User: The target is the DNA recombination and repair protein Rad51-like C-terminal domain-containing protein from a Desulfurococcaceae archaeon.

Target sequence: MWVLEELVGKVTLIYGVAGSGKTNLCFWTLSRGPGTGLYISTEGPVPLDLLPRYGLVWGDRLFVKEVFSVEDLTVELLEMYVNSSLSKFRGICIDSVNAHYRYEAIWRADAGRLLNTALAILSQVASSRGSYVILTAQVREEEGEEVPSGYEILEFWSDTVVKITKSGSKRIIEWLKPSSLKGRKAVFTISSRGLEFEL

Starting binder: MSEFFEELREIIKEKVPDNEELEEFLENVIDQIEDEEGLEDRKYDIAKKFFEFIDENGIYDKPLEEQKEVLFIILELSEEL

Co-folded model of the target and the binder:
Amino acid sequence: MWVLEELVGKVTLIYGVAGSGKTNLCFWTLSRGPGTGLYISTEGPVPLDLLPRYGLVWGDRLFVKEVFSVEDLTVELLEMYVNSSLSKFRGICIDSVNAHYRYEAIWRADAGRLLNTALAILSQVASSRGSYVILTAQVREEEGEEVPSGYEILEFWSDTVVKITKSGSKRIIEWLKPSSLKGRKAVFTISSRGLEFEL
Amino acid sequence: MSEFFEELREIIKEKVPDNEELEEFLENVIDQIEDEEGLEDRKYDIAKKFFEFIDENGIYDKPLEEQKEVLFIILELSEEL
Repeated sequence: MWVLEELVGKVTLIYGVAGSGKTNLCFWTLSRGPGTGLYISTEGPVPLDLLPRYGLVWGDRLFVKEVFSVEDLTVELLEMYVNSSLSKFRGICIDSVNAHYRYEAIWRADAGRLLNTALAILSQVASSRGSYVILTAQVREEEGEEVPSGYEILEFWSDTVVKITKSGSKRIIEWLKPSSLKGRKAVFTISSRGLEFEL
Repeated sequence: MSEFFEELREIIKEKVPDNEELEEFLENVIDQIEDEEGLEDRKYDIAKKFFEFIDENGIYDKPLEEQKEVLFIILELSEEL
């Protein structure tokens, strides 16, 4: 049961392998949420061709941004926070939150500091203004990863953590945090009409 | 003397009760920012200075729980700009 009322005021981390449906779940959630949404893409162009599947229109009830580094993400969030534009968004998705961190942490000593700062901003907006915040993170199964890069930091700042796995044509959401929800599951499929939850 | 910086000091006293060490730290940050002329009109630049000063004072080297406490206070101060 993926329930919007349970996301409100919280930071939720969604992680899974490529193609597990993280981006579709972001758009599904933003399309059902109240008010205006913000979608920040870190892994290239915003997938604008997915928006019609969810009845989303850029520049109407959904605003989109593309960022190109951990610093770019953090600077953009701080600027929006200080000028009070970030708290006007009822739903905020960062997809994927760790894409740049994964590689920058190898050579950039302050990558962790920047990521922590970005997540603190998002956590404050969620807890103090009631926005729902969704962070996505890819797990690279082909590289032997069991959790996404930066998981210690990401898990710390997240009120809720879920993992998406594939089972045939179905996708399974499993709650890992908080402990009161641990082991809870939801099932969805993705078609040309978008994401559909099973009863 | 800027009324703006006096207001920030009052917010620190309100938001950080009973933590004399953290209160003193934040007031020293405000003192350093106040010495830079022209900053009170530039909200983003002031917020950047908050984060620069906590970085210089080792906050990001602390456990995440301690970082969170300070970061939330800095963000509250930055929002009041």

Model: All structures and outcomes here are computed, so any verdict on binding reflects the predicted interface and is untested by experiment.

User: One candidate combines A47G, D55S and E65Q. Binder A47 grazes target L78 and V82, D55 forms a salt bridge with target R113, and E65 rests against target F156. What happens?

Model: The predicted loss is large, and no reliable bound arrangement emerges. Losing the salt bridge or loosening helix 3 with glycine could be responsible, but their effects cannot be separated.

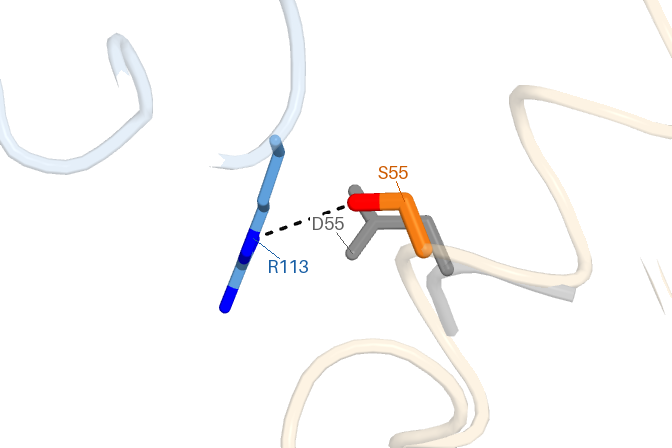
D55S beside target R113, with the old side chain in gray, the new one in orange and target residues in blue. Only one of the repeated predictions is pictured each time, with dashes for its possible hydrogen bonds; only those that persist from model to model count as bonds in the text.

User: What about K48R, L64K and L75V? Binder K48 brushes target L78, and L64 touches target F156. L75 sits against target Y81, A120, I121 and Q124, with a backbone hydrogen bond to Y81.

Model: This is predicted to be strongly deleterious, with no dependable placement of the binder. Valine may fill leucine's space poorly, and lysine adds charge at a nonpolar contact.

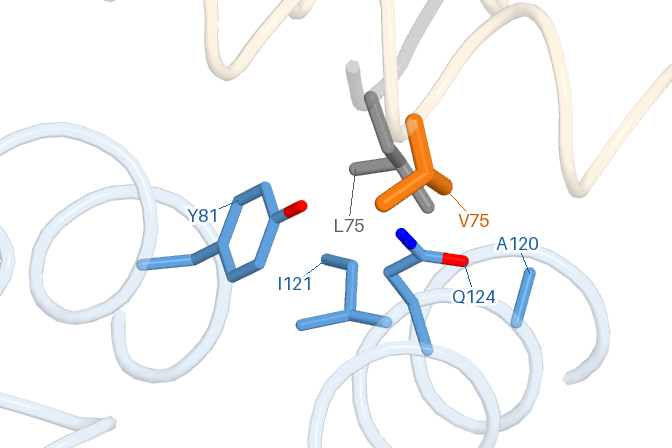
L75V with target Y81, A120, I121 and Q124.

User: And S78I alone? This serine in binder helix 4 only skims target Y81 and V82.

Model: It outperforms the start in silico and becomes the incumbent. The isoleucine packs against target Y81 and binder A47 settles onto target L78, though binder E79 loses its hydrogen bond to Y81. The larger nonpolar side chain probably covers this hydrophobic patch better.

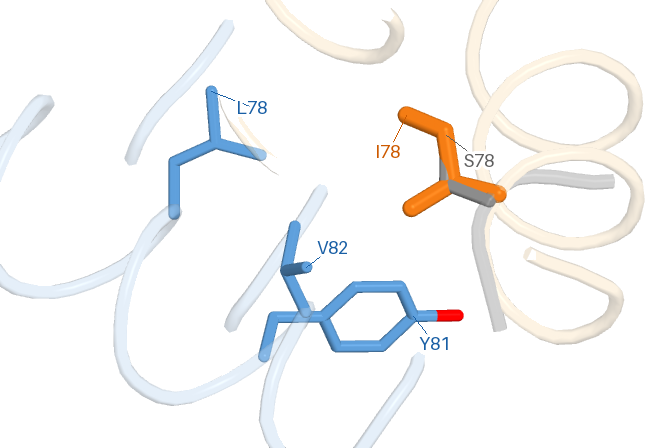
S78I with target L78, Y81 and V82.

User: How does D35K fare? That binder loop residue has no lasting target contact.

Model: It is predicted to be neutral, so the incumbent stays. The lysine also makes no steady contact, which probably explains why reversing the charge matters little. Binder E79 stops packing against target Y81, at no evident cost.

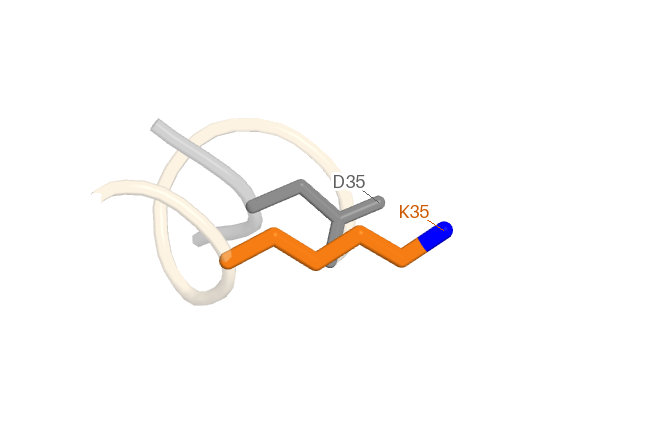
D35K, with no target residue near enough to show.

User: Take F4V, Y44F and E76D together. Binder F4 is off the interface, Y44 lies against target L78 and E79, and E76 lightly touches target Y81 and Q124.

Model: The predicted effect is positive, and all three substitutions carry forward. F44 keeps the same partners, V4 stays off the interface, and D76 forms a hydrogen bond with target Q124. The shorter acid may position its carboxylate better, although the gain belongs to the set.

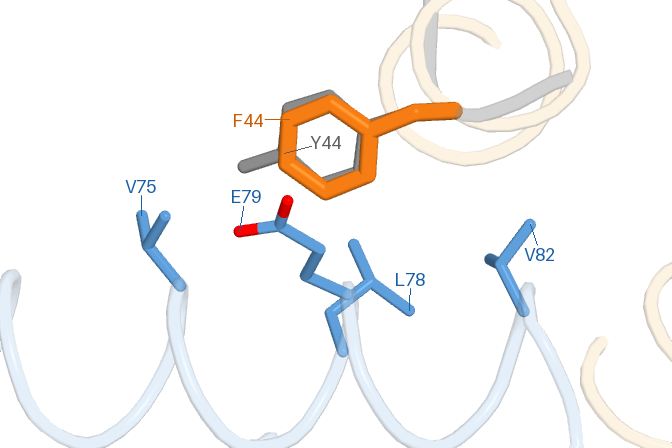
Y44F with target V75, L78, E79 and V82.

User: What of E27L, F44Y and I73G? Of these binder residues, only F44 steadily touches the target, at L78 and E79.

Model: This candidate underperforms the incumbent in silico. Y44 keeps both contacts and binder I78 gains target V82, while binder A47 loses target L78. Those shifts explain little, but glycine at 73 might destabilize helix 4, which carries much of the interface.

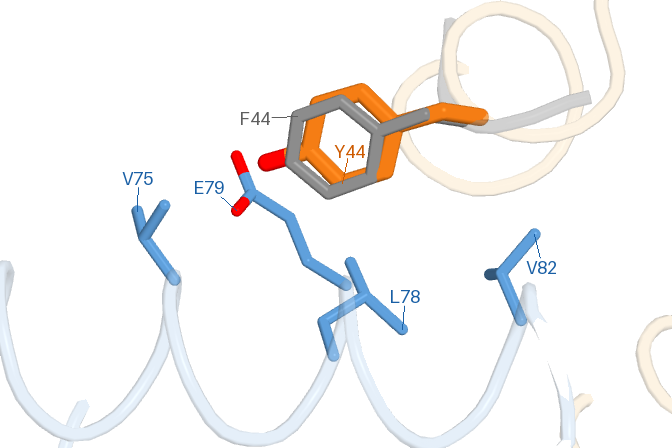
F44Y with target V75, L78, E79 and V82.

User: Consider L64A, E65D and L71E. Binder L64 and E65 both meet target F156, and L71 lies on target A120 and W157.

Model: These are predicted to be deleterious. A64 and E71 keep their partners, but D65 loses its contact. Elsewhere, binder F51 leaves target L78, F72 leaves A120, and Y60 loses its hydrogen bond to T117. New contacts with target N116, Y81 and the F156 backbone apparently do not compensate. A carboxylate against alanine and tryptophan is a plausible liability, since burying charge is costly.

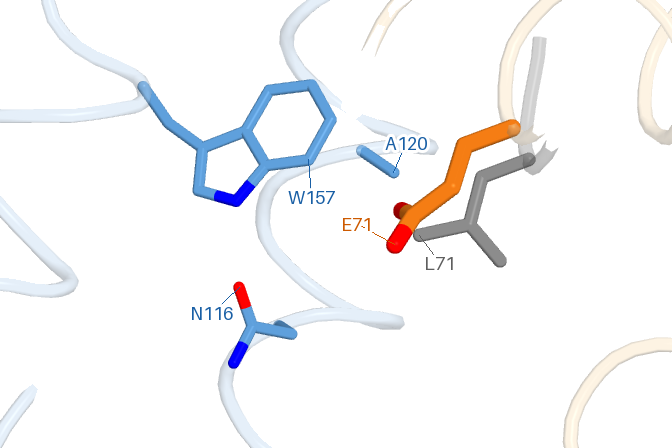
L71E with target N116, A120 and W157.

User: How about F44Y, D55E and I78S? Binder F44 contacts target L78 and E79, D55 pairs with target R113, and I78 leans on target Y81.

Model: The result is a predicted loss. Y44 keeps its contacts and E55 preserves the salt bridge, but S78 merely brushes target V82. Giving up the isoleucine is the likeliest cause, since introducing it alone brings a predicted gain.

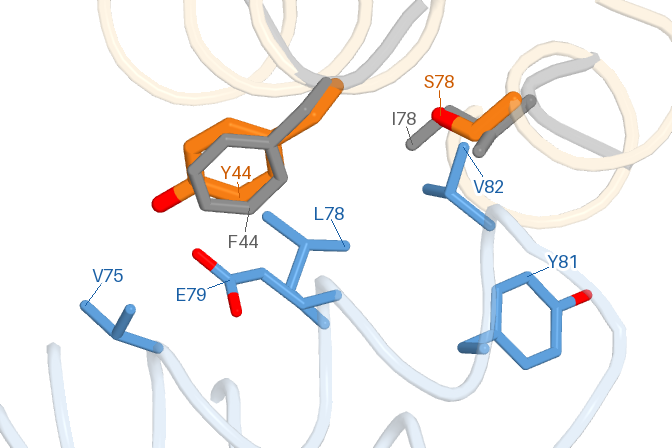
F44Y and I78S with target V75, L78, E79, Y81 and V82.

User: Does Q32E change anything? Q32 sits in binder helix 2, without a steady target partner.

Model: The prediction is essentially unchanged, and the incumbent remains. Glutamate has no partner either, so the added charge probably stays clear of the interface.

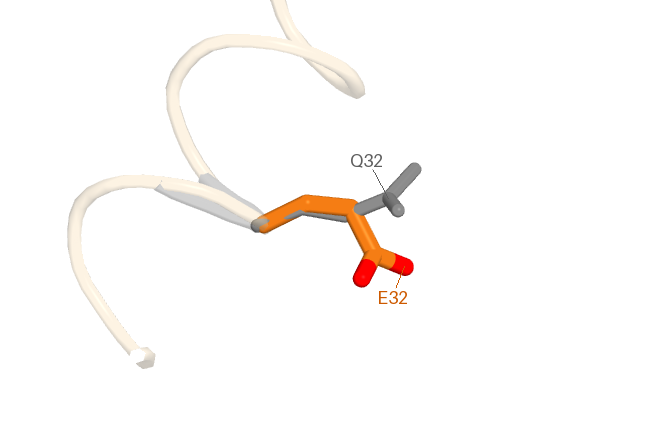
Q32E, with no target residue close enough to draw.

User: What about Y60W, E65S and L75S? Binder Y60 packs against target R113 and hydrogen-bonds to T117. E65 touches target F156, and L75 nestles among target Y81, A120, I121 and Q124.

Model: The predicted effect is sharply negative, leaving no trustworthy model of the complex. Tryptophan lacks tyrosine's hydroxyl, and serine would leave leucine's largely nonpolar site underfilled. Either could contribute.

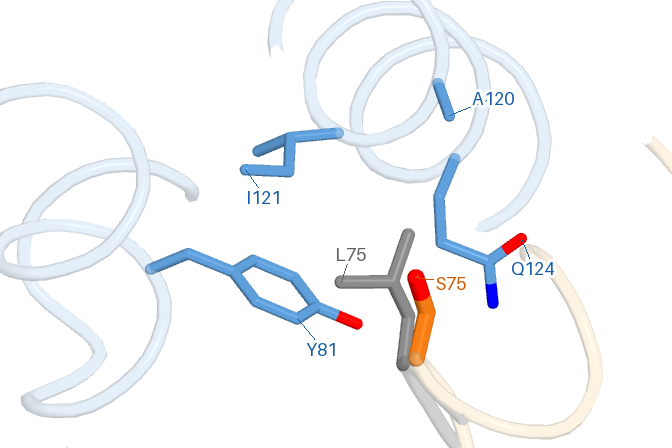
L75S with target Y81, A120, I121 and Q124.

User: And F44V, L64A and F72M? Binder F44 covers target L78 and E79, L64 meets target F156, and F72 spans target A120, S123, Q124 and W157.

Model: Together they underperform in silico. A64 still reaches F156, but V44 retains only target E79 and M72 only Q124. Binder Y60 also loses its hydrogen bond to target T117. The two aromatic rings probably provide a breadth of packing that these replacements cannot match.

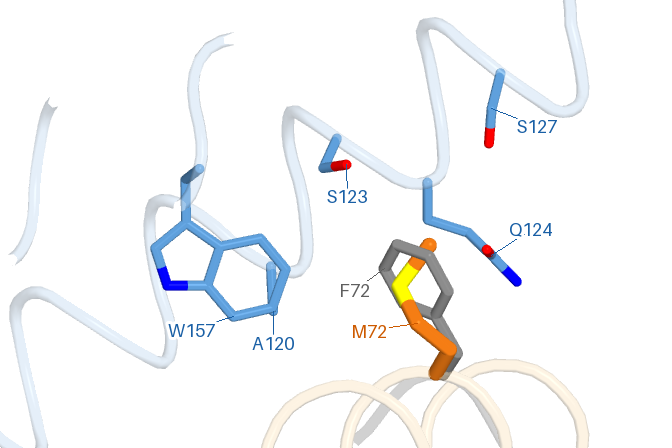
F72M with target A120, S123, Q124, S127 and W157.

User: Suppose the substitutions are F44D, A47G and L75Y. Binder F44 and A47 both contact target L78, F44 also touches target E79, and L75 occupies the site between target Y81, A120, I121 and Q124.

Model: A large loss is predicted, and the binder has no convincing placement. Aspartate could repel target E79, glycine could weaken helix 3, and tyrosine may be too bulky. Valine, serine and tyrosine at binder 75 all accompany this outcome, suggesting a close fit for leucine, though none appears alone.

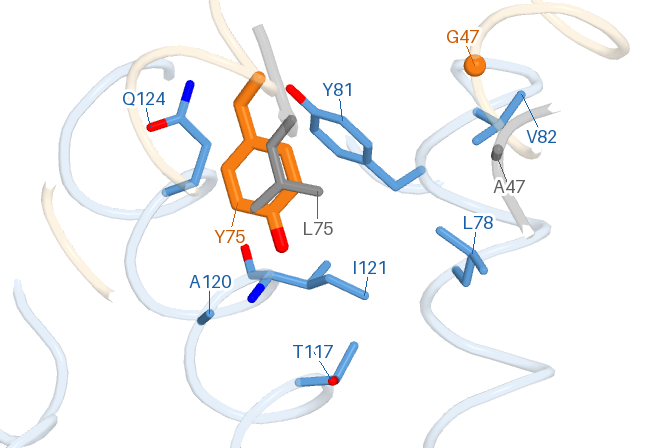
L75Y and A47G with target L78, Y81, V82, T117, A120, I121 and Q124.

User: What comes of D55Q, Y60Q and F72I? Binder D55 and Y60 both engage target R113, Y60 also bonds to T117, and F72 rests on target A120, S123, Q124 and W157.

Model: The combination is predicted to be deleterious. Q55 makes a hydrogen bond to R113 in place of the salt bridge, Q60 hardly reaches R113, and I72 keeps only Q124. Binder Q67 and L71 pick up target N116, but that seems insufficient to replace the charge pairing and aromatic packing.

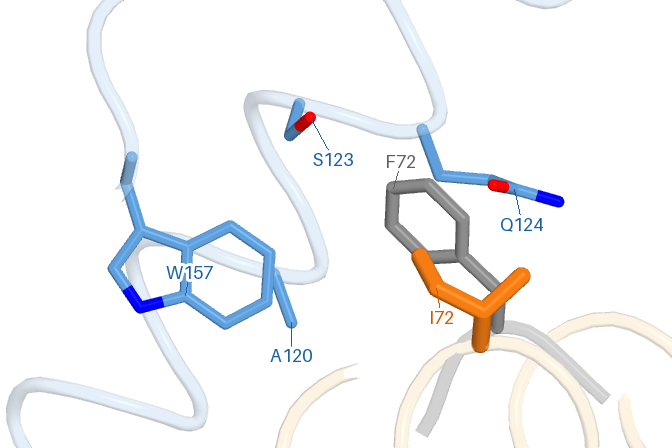
F72I with target A120, S123, Q124 and W157.

User: How do E36K, F44Y and F50L compare? Binder E36 and F50 lack steady target contacts, while F44 lies against target L78 and E79.

Model: They are predicted to be beneficial, making this the new incumbent. Y44 has the same partners, K36 and L50 have none, and binder I78 now also packs against target V82. The contacts leave the gain unexplained, since F44Y and that V82 contact also occur in a losing candidate. An indirect effect through the binder's fold is possible.

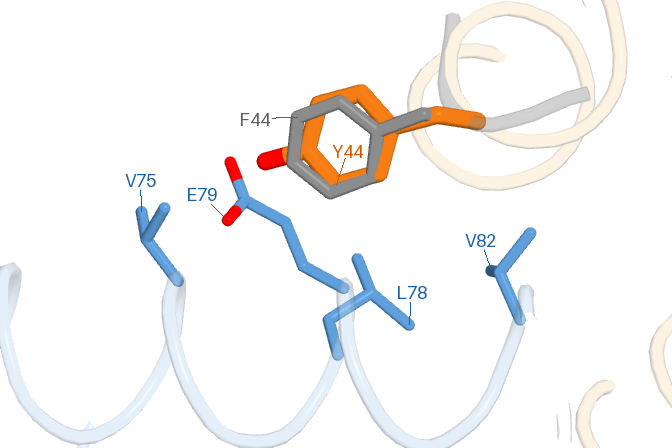
F44Y with target V75, L78, E79 and V82.

User: What about F5Y, F53L and K68R? Binder F5 and F53 are off the interface, and K68 lies along target F156 and W157.

Model: This candidate underperforms badly in silico. R68 keeps both partners and the other two remain off the interface, so the contacts offer no explanation. The phenylalanines may support the binder's core, but an effect of arginine cannot be excluded.

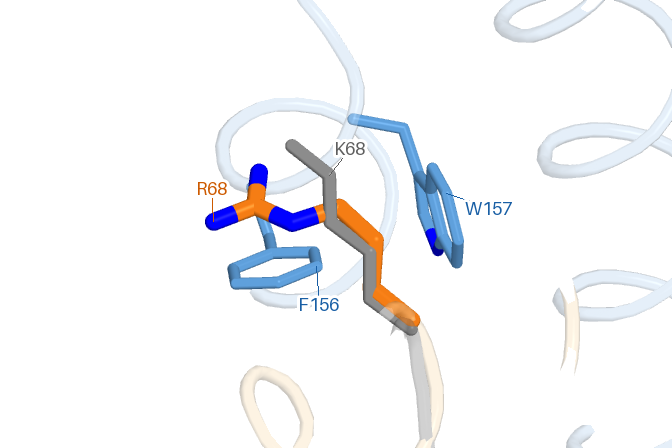
K68R with target F156 and W157.

User: And F51L, E65N and K68S? Binder F51 contacts target L78 and T117, E65 touches target F156, and K68 touches F156 and W157.

Model: The predicted effect is neutral, and the incumbent holds. All three replacements keep their partners. Binder L64 gains target E152, while A47 loses target L78 and F72 loses A120. Leucine seems adequate at 51, and charge appears dispensable at 65 and 68, at least in this combination.

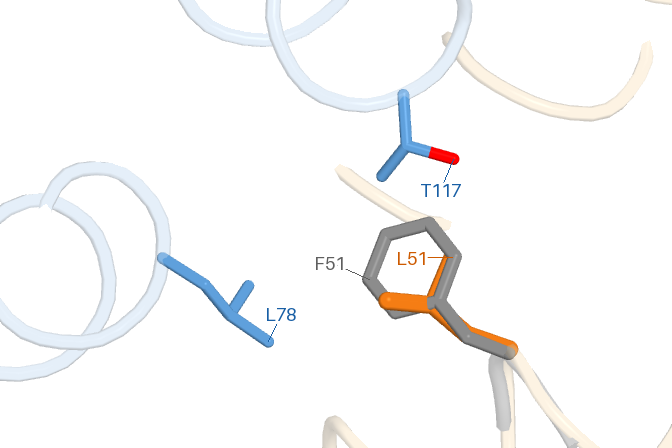
F51L with target L78 and T117.

User: Which design is best overall, and what does this target want?

Model: The best carries F4V, E36K, F50L, E76D and S78I, with tyrosine restored at 44. It far outperforms the start in silico, and its interface is modelled with confidence.

Final binder: MSEVFEELREIIKEKVPDNEELEEFLENVIDQIEDKEGLEDRKYDIAKKLFEFIDENGIYDKPLEEQKEVLFIILDLIEEL

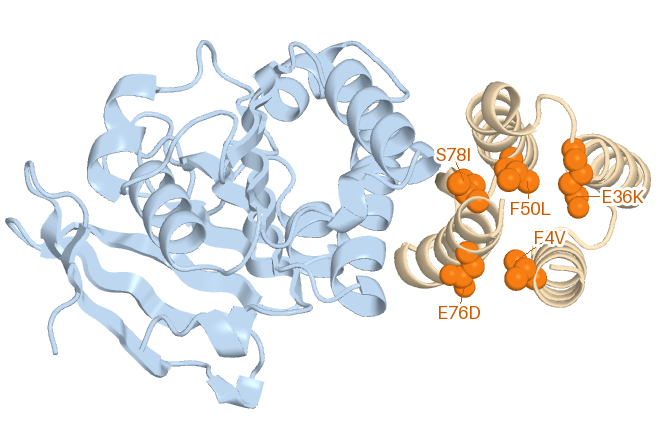
The final complex, with the target in pale blue, the binder in pale orange and side chains differing from the start as orange spheres.

The predictions favor a hydrophobic face on binder helix 4: L71 against target A120 and W157, F72 spanning A120, S123, Q124 and W157, L75 between Y81 and I121, and I78 on Y81 and V82. Isoleucine at 78 is the only gain traced to a single substitution. On helix 3, they favor an aromatic ring at 44, alanine at 47 and phenylalanine or leucine at 51, all around target L78.

The favored polar contacts join binder D55 to target R113, Y60 to T117, D76 to Q124 and E79 to R129. Binder L64 rests on target F156, where positions 65 and 68 appear to accept smaller polar residues.

The predictions argue against replacing binder L75, losing the ring at 44, 60 or 72, adding charge at hydrophobic contacts, neutralizing D55 or putting glycine in the helices. Changing F5, F53 and K68 together also looks risky. These cautions come from combined substitutions, so each individual cause remains an inference.